Designing a minibinder against HutD

How can a small helical protein grip a surface where charged side chains are interspersed with aromatic rings, small hydrophobic patches and exposed backbone? It has to cover the nonpolar parts while giving a partner to the polar groups it takes away from water. That is the problem posed by this stretch of strands and loops on HutD, a histidine utilization protein from Caballeronia.

Target sequence: MNVSVIRGADLVASPWKNGGGITREVAARADAWRVSIAEIDRPGPFSRFDGIDRVLVLLDGAGLTLGEHAVTRVFDTARFAGETPVEARLTDDPVRVFNVMTHRDAAHASVDCWRSPASRIVAAESVLLHCAQGSLDVRVGRTRFTLAKMDTLRIDAARGVDVDVDIQGDGVLLCASLDTRGQS

Starting binder, 91 residues: MTIKEKAEKFAELFANPETTQEEAKEYLKQFPKDEQYLVAVEYMVMLVKENIKNPGEDAEKAIDYIYDRAEEYAAENDESSLWQLLSLIDP

Predicted starting complex, target first:
Amino acid sequence: MNVSVIRGADLVASPWKNGGGITREVAARADAWRVSIAEIDRPGPFSRFDGIDRVLVLLDGAGLTLGEHAVTRVFDTARFAGETPVEARLTDDPVRVFNVMTHRDAAHASVDCWRSPASRIVAAESVLLHCAQGSLDVRVGRTRFTLAKMDTLRIDAARGVDVDVDIQGDGVLLCASLDTRGQS
Amino acid sequence: MTIKEKAEKFAELFANPETTQEEAKEYLKQFPKDEQYLVAVEYMVMLVKENIKNPGEDAEKAIDYIYDRAEEYAAENDESSLWQLLSLIDP
């Protein structure tokens, strides 16, 4: 089991080709998945990604629609295929979103919202524990971490091996669980 | 054509809302694989310089990140990794 801290202050902003926002990559596994935080400043079409599944969670702002998906309350979630043409329309102000992309044939992902305090067991090959609101004291096995908003813990373990996670403090954590698809 | 000229043409192609993703992929595929990453990186660097709000340190960090990720993805040397790199600037 390997645990690493990804500090929000160290995330690097990449501007979008259309000038309408930025992406901050949190973590990735080449040819499998990418997790990022996007700031969407203006309405516009999303890029199409053949063979990619997308999960998008509202982190901040008044909301947006993505085609027919209404993402209007913080932690509302949209799931859509990357091939689907999607126009983002903002309800009012810019928004921040938590974005998970998986190569459909290589990986799958789930995203859950944990409100502090909580105790959970995770068992995916890769787990990202993202501090979405407030600040949290997180215990992974026997090790303790303090996360500020935008900080992430990455846990890499064998698939199906249980890892105990306890969170304390005043905050909300998004748990992204990522598994590669079948080796046979 | 130079890498810069190839990247400038890619930028024009990719900015057109009528350009399909397949057309953009076919443009890059016409070049040797090592050049495909060089063209992609040159395009992304041009984009950062054009679109970043606060030039200077923020632009340097973004450009350094692009080079670091390109080196990592080039080791995988496949189409999926190239488009994963390019997705950093896609909404």

All structures and outcomes here are computational predictions, and none has been measured. Each candidate carries mutations in the binder and is compared with the parent, the best design so far.

Is Gln84Asn/Ser87Tyr/Pro91Asp predicted to disrupt association with the target? In the starting binder, Gln84 hydrogen-bonds to the target's His103 and the backbone of its Asp31 and Trp33. Ser87 bonds to target Arg34 and touches Phe49, while Pro91 lies against target Trp16 and Phe46 and pairs backbones with Ser47.

Result: Yes, predicted association is disrupted, and the parent stays. Asn84 reaches only target Asp31, and Tyr87 gives up Arg34. Asp91 finds hydrogen bonds to target Ser47 and Arg54, but these apparently cannot offset the losses along the last helix.

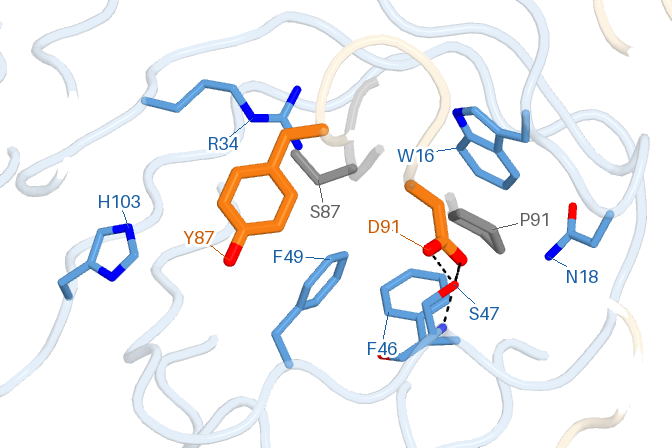
Pro91Asp and Ser87Tyr near target Trp16, Arg34, Phe46 and Phe49, with old side chains gray, new ones orange and target residues blue. Throughout, dashed lines are the polar contacts of just the one model drawn; some don't hold up in repeat predictions, and the text doesn't count them.

Is the Phe14Tyr/Ile89Val variant expected to bind more tightly than the parent? Both original residues rest against the target's Lys17, and Ile89 also shares a backbone hydrogen bond with it.

Result: Yes, it is predicted to bind more tightly and becomes the parent. Tyr14 still covers the lysine, Val89 keeps only the backbone bond, and binder Pro91 now touches the lysine in place of Asp90. A smaller residue at 89 may help the tail settle, though the contacts give no clear explanation.

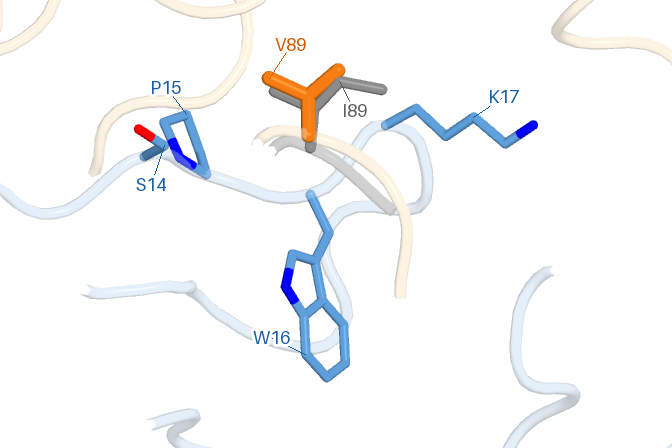
Ile89Val beside target Pro15, Trp16 and Lys17.

How does Glu76Asp/Asp90Ser compare with the parent? Glu76 touches the target's Ala30, while Asp90 forms a salt bridge with target Lys17 and lies against Ser47 and Phe49.

Result: It probably matches the parent, which is retained. Asp76 has no lasting contact, and Ser90 keeps only target Phe49. The salt bridge seems dispensable, perhaps because water competes well for exposed charges.

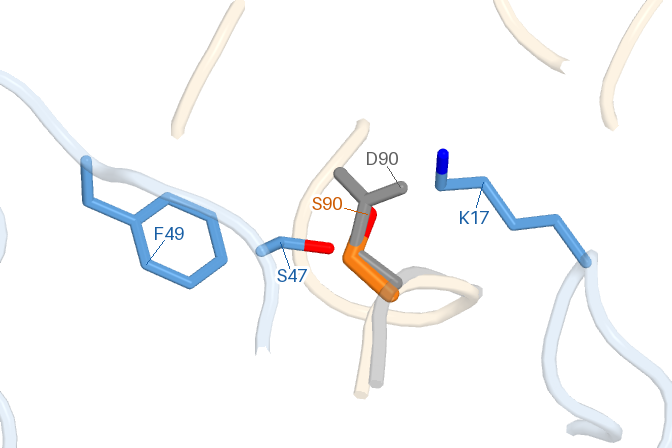
Asp90Ser with target Lys17, Ser47 and Phe49.

Does Glu22Gln/Tyr67Gln/Gln84Ile disrupt the modelled association? Glu22 and Tyr67 make no consistent contact in the parent, and Gln84 bonds to the target's Asp31, Trp33 and His103.

Result: No, predicted association is promoted, and all three mutations carry forward. Gln22 and Gln67 remain out of contact, while Ile84 settles against target Ala30 and Arg34. A methyl group and an arginine's hydrocarbon stem plausibly suit a nonpolar neighbor, although the other mutations may contribute.

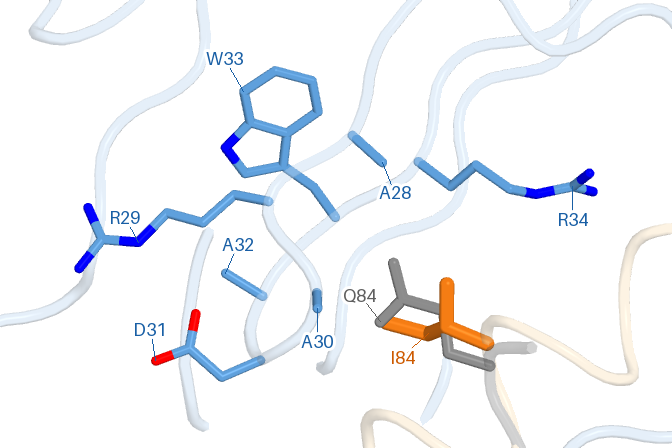
Gln84Ile among target Ala28, Ala30, Asp31 and Arg34.

Is Arg69Asn/Asp90Tyr predicted to bind more tightly? Arg69 forms a salt bridge with the target's Glu25. Asp90 forms one with target Lys17, bonds to Ser47 and touches Phe49.

Result: No; predicted binding is much weaker, and the parent stays. The complex cannot be modelled reliably, so new contacts are unknown. Since serine was tolerated at 90, losing the arginine or adding a bulky ring is a likelier cause than losing the aspartate's charge.

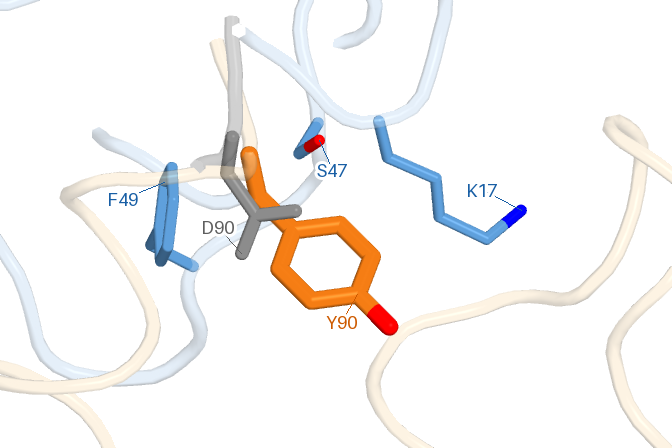
Asp90Tyr with target Lys17, Ser47 and Phe49.

How does Gln21Ala/Leu88Gln affect the binder? Gln21 lies against the target's Phe49 and Asp50, bonding to the latter's backbone, and Leu88 rests on target Glu25.

Result: It probably underperforms the parent by a wide margin and is dropped. Ala21 retains only target Phe49, and Gln88 hydrogen-bonds to Glu25. That bond may be a poor trade for leucine's nonpolar cover, but the shortened side chain at 21 could matter as much.

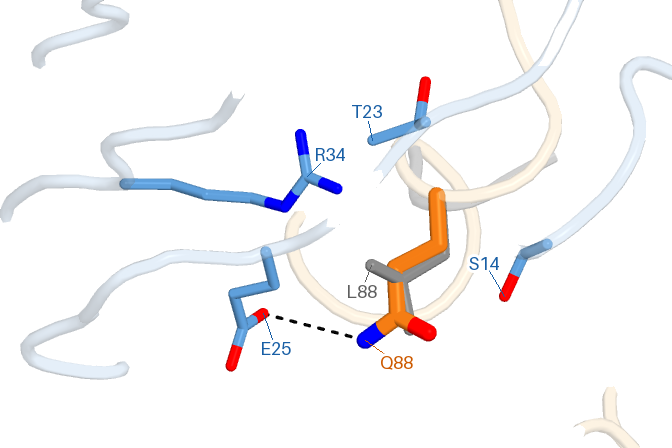
Leu88Gln near target Ser14, Thr23, Glu25 and Arg34.

Is Leu47Asp/Val48Met/Leu88Thr expected to disrupt association? Leu47 touches the target's Lys17, Val48 its Pro15 and Leu88 its Glu25.

Result: Yes, predicted association is severely disrupted, and the parent stands. No trustworthy arrangement of the complex emerges. Aspartate might seem a natural partner for lysine, but replacing leucines with polar residues may strip away packing that holds both the helices and the interface together.

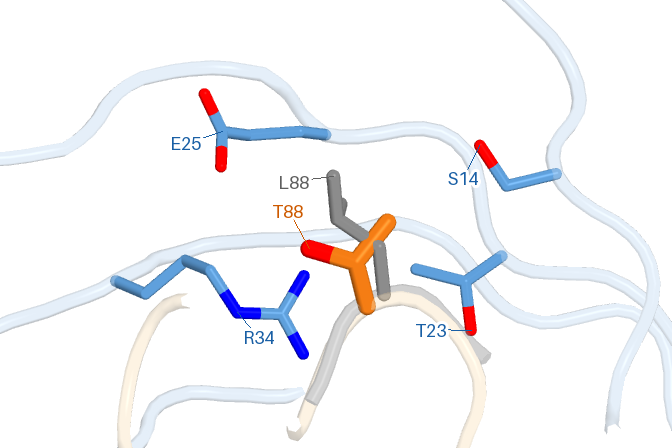
Leu88Thr near target Ser14, Thr23, Glu25 and Arg34.

Does Gln21His/Leu47Tyr/Tyr65Phe bind more tightly in the model? Gln21 meets the target's Phe49 and Asp50, and Leu47 its Lys17. Tyr65 touches target Val12 and Glu25 and hydrogen-bonds to the glutamate.

Result: No; predicted binding is far weaker, so the parent is kept. Tyr47 still touches the lysine, but His21 loses target Asp50, and Phe65 has no hydroxyl to offer Glu25. Binder Leu88 also leaves that glutamate. Covering a carboxylate without bonding to it may be part of the cost.

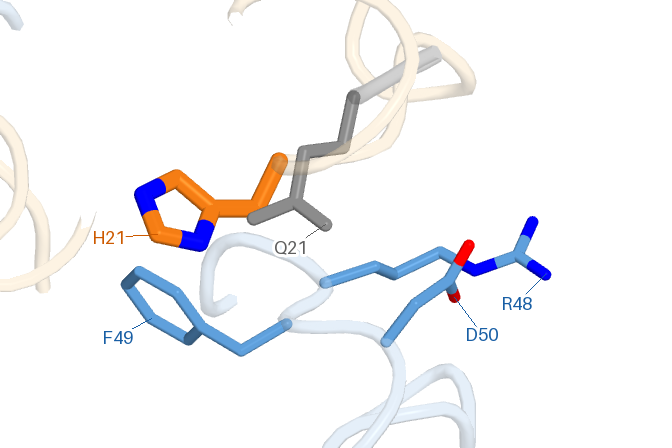
Gln21His beside target Arg48, Phe49 and Asp50.

How does Lys25Ile/Ile52Met fare against the parent? The binder's Lys25 has no lasting contact, and its Ile52 lies against the target's Pro15.

Result: It probably outperforms the parent and takes its place. Met52 keeps the proline contact, and Ile25 stays clear of the target. Elsewhere, binder Pro17 gains target Pro45 and binder Thr20 gains target Arg48 and Asp50, though binder Gln21 and Ser87 each lose a hydrogen bond. The benefit may be indirect, through better seating of the loop before the second helix.

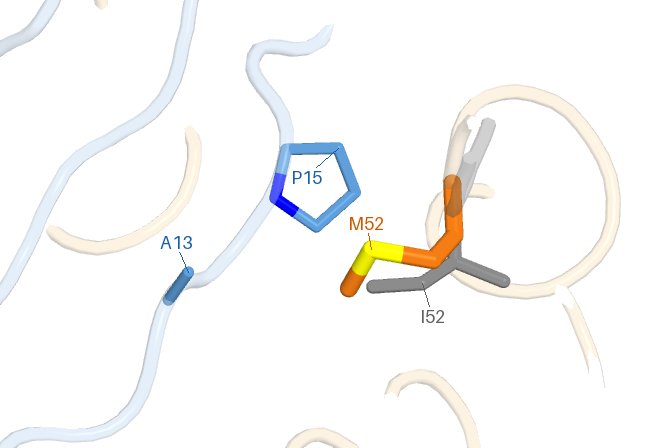
Ile52Met next to target Ala13 and Pro15.

Is Gln22Lys/Ile84Tyr predicted to disrupt association? Gln22 now touches the target's Phe49 and bonds to the backbone of its Asp50. Ile84 sits against target Ala28, Ala30 and Arg34.

Result: Yes, association is disrupted in the prediction, and the parent remains. Lys22 touches target Asp50 without forming a salt bridge, and loses the backbone bond and Phe49. Tyr84 keeps isoleucine's contacts and bonds to target Glu25, but binder Trp83 loses target Trp33, suggesting that the larger ring displaces its neighbor.

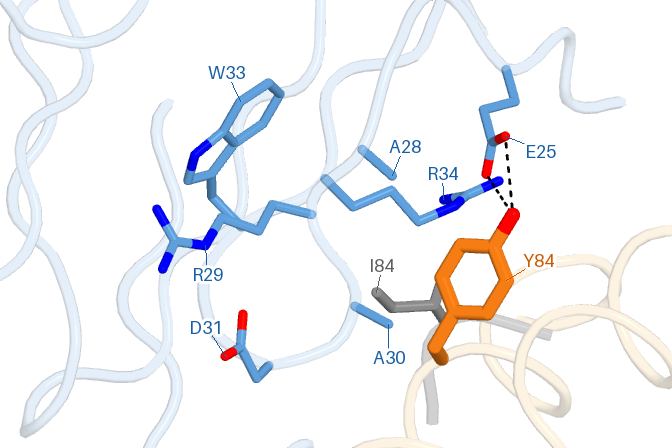
Ile84Tyr among target Glu25, Ala28, Ala30 and Arg34.

Should Trp83Phe/Ser87Gly/Leu88Phe be expected to bind more tightly? Trp83 nestles among the target's Trp33, Ile52, Met101 and His103 and hydrogen-bonds to the histidine. Ser87 touches target Arg34, and Leu88 target Glu25.

Result: No; predicted binding is weaker, and the parent is unchanged. Phe83 touches target Arg34, Ile52 and His103 but loses Trp33, Met101 and the hydrogen bond. Gly87 bonds to target Arg34 through its backbone, and Phe88 stays on Glu25. The smaller ring at 83 probably fills its pocket less well, and glycine may loosen the helix.

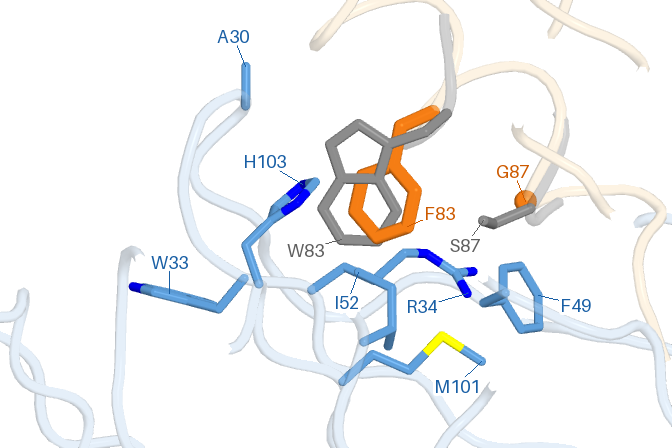
Trp83Phe and Ser87Gly with target Trp33, Arg34, Ile52, Met101 and His103.

What does Tyr65Phe/Ile84Ser/Asp90Met do to the binder? Tyr65 touches the target's Val12 and bonds to its Glu25. Ile84 covers target Ala28, Ala30 and Arg34, while Asp90 bonds to target Ser47 and touches Phe49.

Result: It probably falls far short of the parent and is discarded. Phe65 and Met90 keep their packing but lose their hydrogen bonds, and Ser84 trades nonpolar contact for a bond to the backbone of target Ala30. Both candidates carrying Tyr65Phe fare very poorly, which implicates the hydroxyl without isolating it.

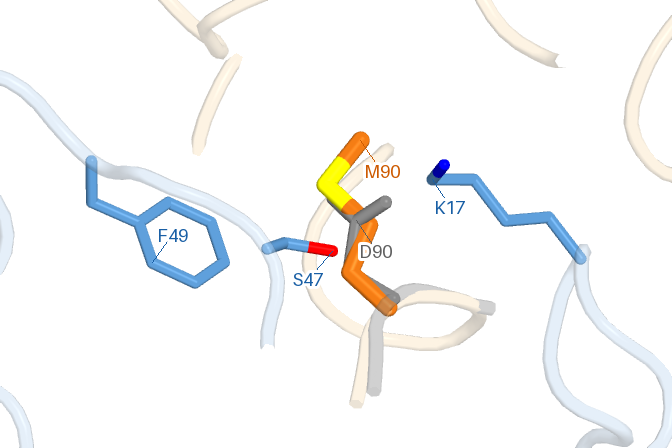
Asp90Met with target Lys17, Ser47 and Phe49.

Does Tyr43Arg/Val48Tyr/Leu88Lys disrupt the predicted association? Tyr43 only grazes the target's Lys17, Val48 rests on its Pro15 and Leu88 on its Glu25.

Result: Yes, modelled association is strongly disrupted, and the parent holds. Arg43 makes no consistent contact, Tyr48 adds a bond to target Ser14, and Lys88 forms a salt bridge with target Glu25. Meanwhile binder Pro17 and Thr20 lose contacts. The new polar pairs may not repay the cost of shedding water and shifting the fit.

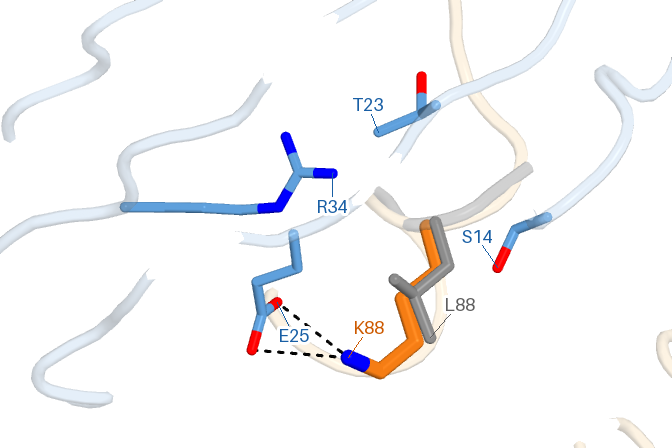
Leu88Lys near target Ser14, Thr23, Glu25 and Arg34.

Is Met52Lys/Leu88Phe predicted to bind more tightly than the parent? Met52 covers the target's Pro15, and Leu88 its Glu25.

Result: No; binding is expected to be weaker, so neither mutation is kept. Lys52 leaves the proline, Phe88 shifts to target Ser14, and binder Asn51 loses its bonds to the backbone of target Trp16 and Lys17. A hydrophobic residue at 52 may help hold that asparagine in place, or the ring at 88 may push it away.

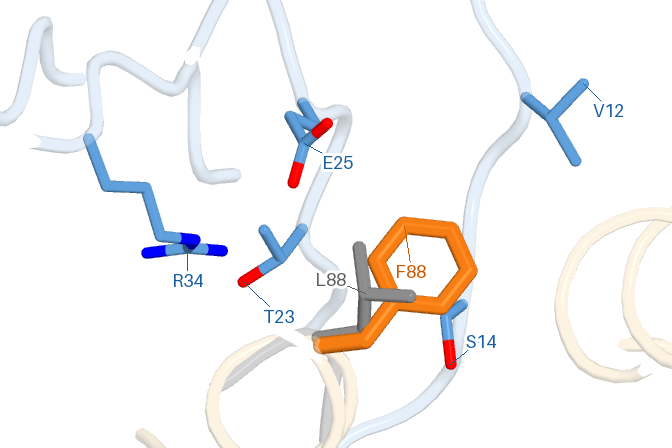
Leu88Phe near target Val12, Ser14 and Glu25.

How does Glu18Arg/Ile84Leu measure up? The binder's Glu18 forms a salt bridge with the target's Arg48, and Ile84 covers target Ala28, Ala30 and Arg34.

Result: It probably matches the parent, which stays. Arg18 merely brushes the target arginine, while Leu84 reproduces isoleucine's contacts. This suggests that the salt bridge contributes little and that either aliphatic shape suits position 84.

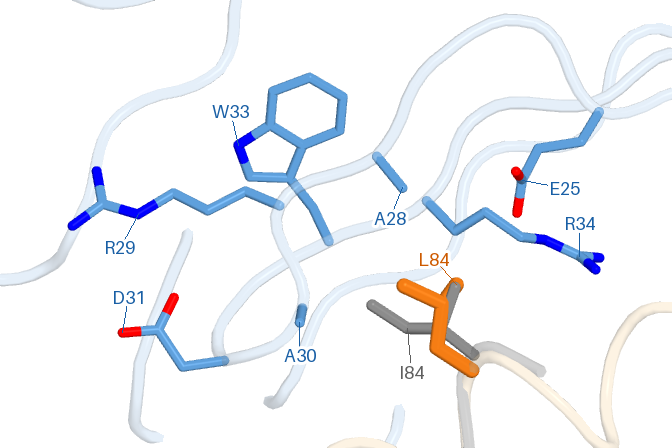
Ile84Leu among target Ala28, Ala30 and Arg34.

Would Gln21Asp/Ser81Phe/Asp90Trp disrupt association in the model? Gln21 pairs backbones with the target's Arg48 and touches its Phe49. Ser81 skims target Ala30, and Asp90 bonds to target Ser47 beside Phe49.

Result: Yes, predicted association is disrupted, and the parent is retained. Asp21 gains a salt bridge with target Lys17, Phe81 covers target Ala30 and Asp31, and Trp90 reaches target Trp16 and Met101. However, binder Pro17 loses target Pro45, and binder Thr20 loses target Arg48 and its bond to Asp50. The added bulk may unseat that loop.

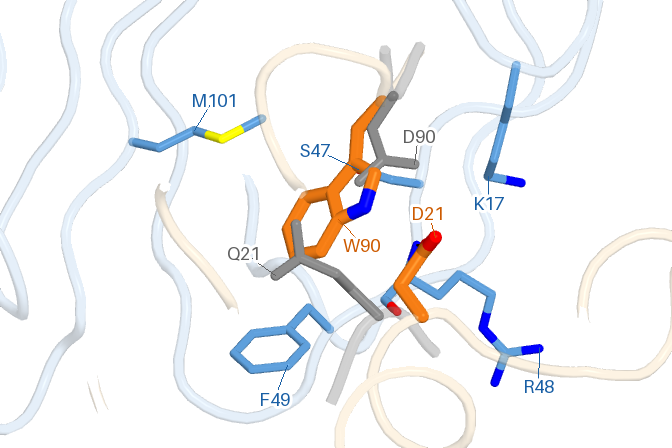
Asp90Trp and Gln21Asp with target Lys17, Ser47, Arg48, Phe49 and Met101.

Is Tyr14Leu/Lys61Arg expected to bind more tightly? Tyr14 lies along the target's Lys17 and bonds to it through the binder's backbone, while Lys61 just grazes target Val12.

Result: No; predicted binding is weaker, and the parent stays. Arg61 makes fuller contact with the valine, but Leu14 scarcely reaches the lysine, and binder Pro17 and Thr20 again lose contacts. An aromatic ring at 14 probably cradles the lysine better and supports the following loop.

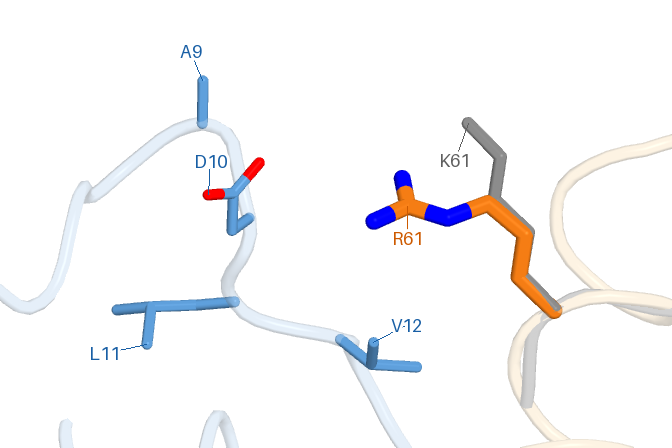
Lys61Arg beside target Ala9, Asp10, Leu11 and Val12.

The best design overall carries Phe14Tyr/Glu22Gln/Lys25Ile/Ile52Met/Tyr67Gln/Gln84Ile/Ile89Val. It is predicted to bind far better than the starting binder, and its interface is modelled with confidence.

Final sequence: MTIKEKAEKFAELYANPETTQQEAIEYLKQFPKDEQYLVAVEYMVMLVKENMKNPGEDAEKAIDYIQDRAEEYAAENDESSLWILLSLVDP

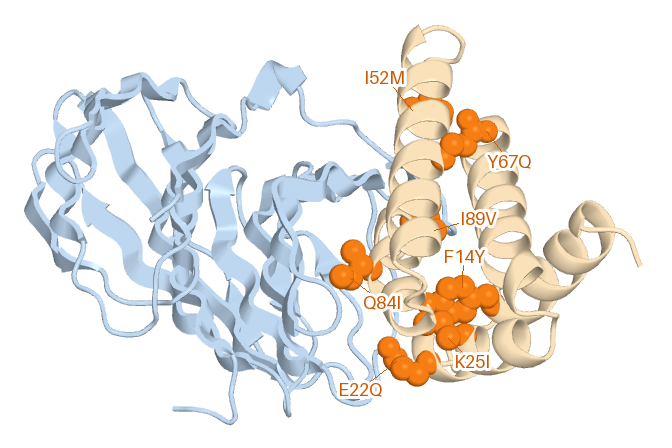
The final complex, with the target pale blue, the binder pale orange and side chains that differ from the start as orange spheres.

What does this target want from a binder? With the caution that every mutation was tried alongside others, the predictions favor a hydrophobic last helix: tryptophan at 83 for the pocket by target Trp33 and His103, isoleucine or leucine at 84 over target Ala28, Ala30 and Arg34, and leucine at 88. They favor keeping binder Tyr65 and Arg69 as polar partners for target Glu25. Around target Pro15 and Lys17, they favor an aromatic residue at 14, aliphatic ones at 47, 48 and 89, methionine at 52, and binder Asn51 for backbone hydrogen bonds. Binder Pro17, Thr20, Gln21 and Gln22 hold the target loop from Pro45 to Asp50, helped by a small polar residue at 90 and proline at 91.

The predictions discourage polar or aromatic replacements at 84 and 88, bulk at 90, and removal of the hydroxyl at 65. Exposed salt bridges appear expendable, and new ones are best avoided when they come at the cost of existing packing and backbone hydrogen bonds.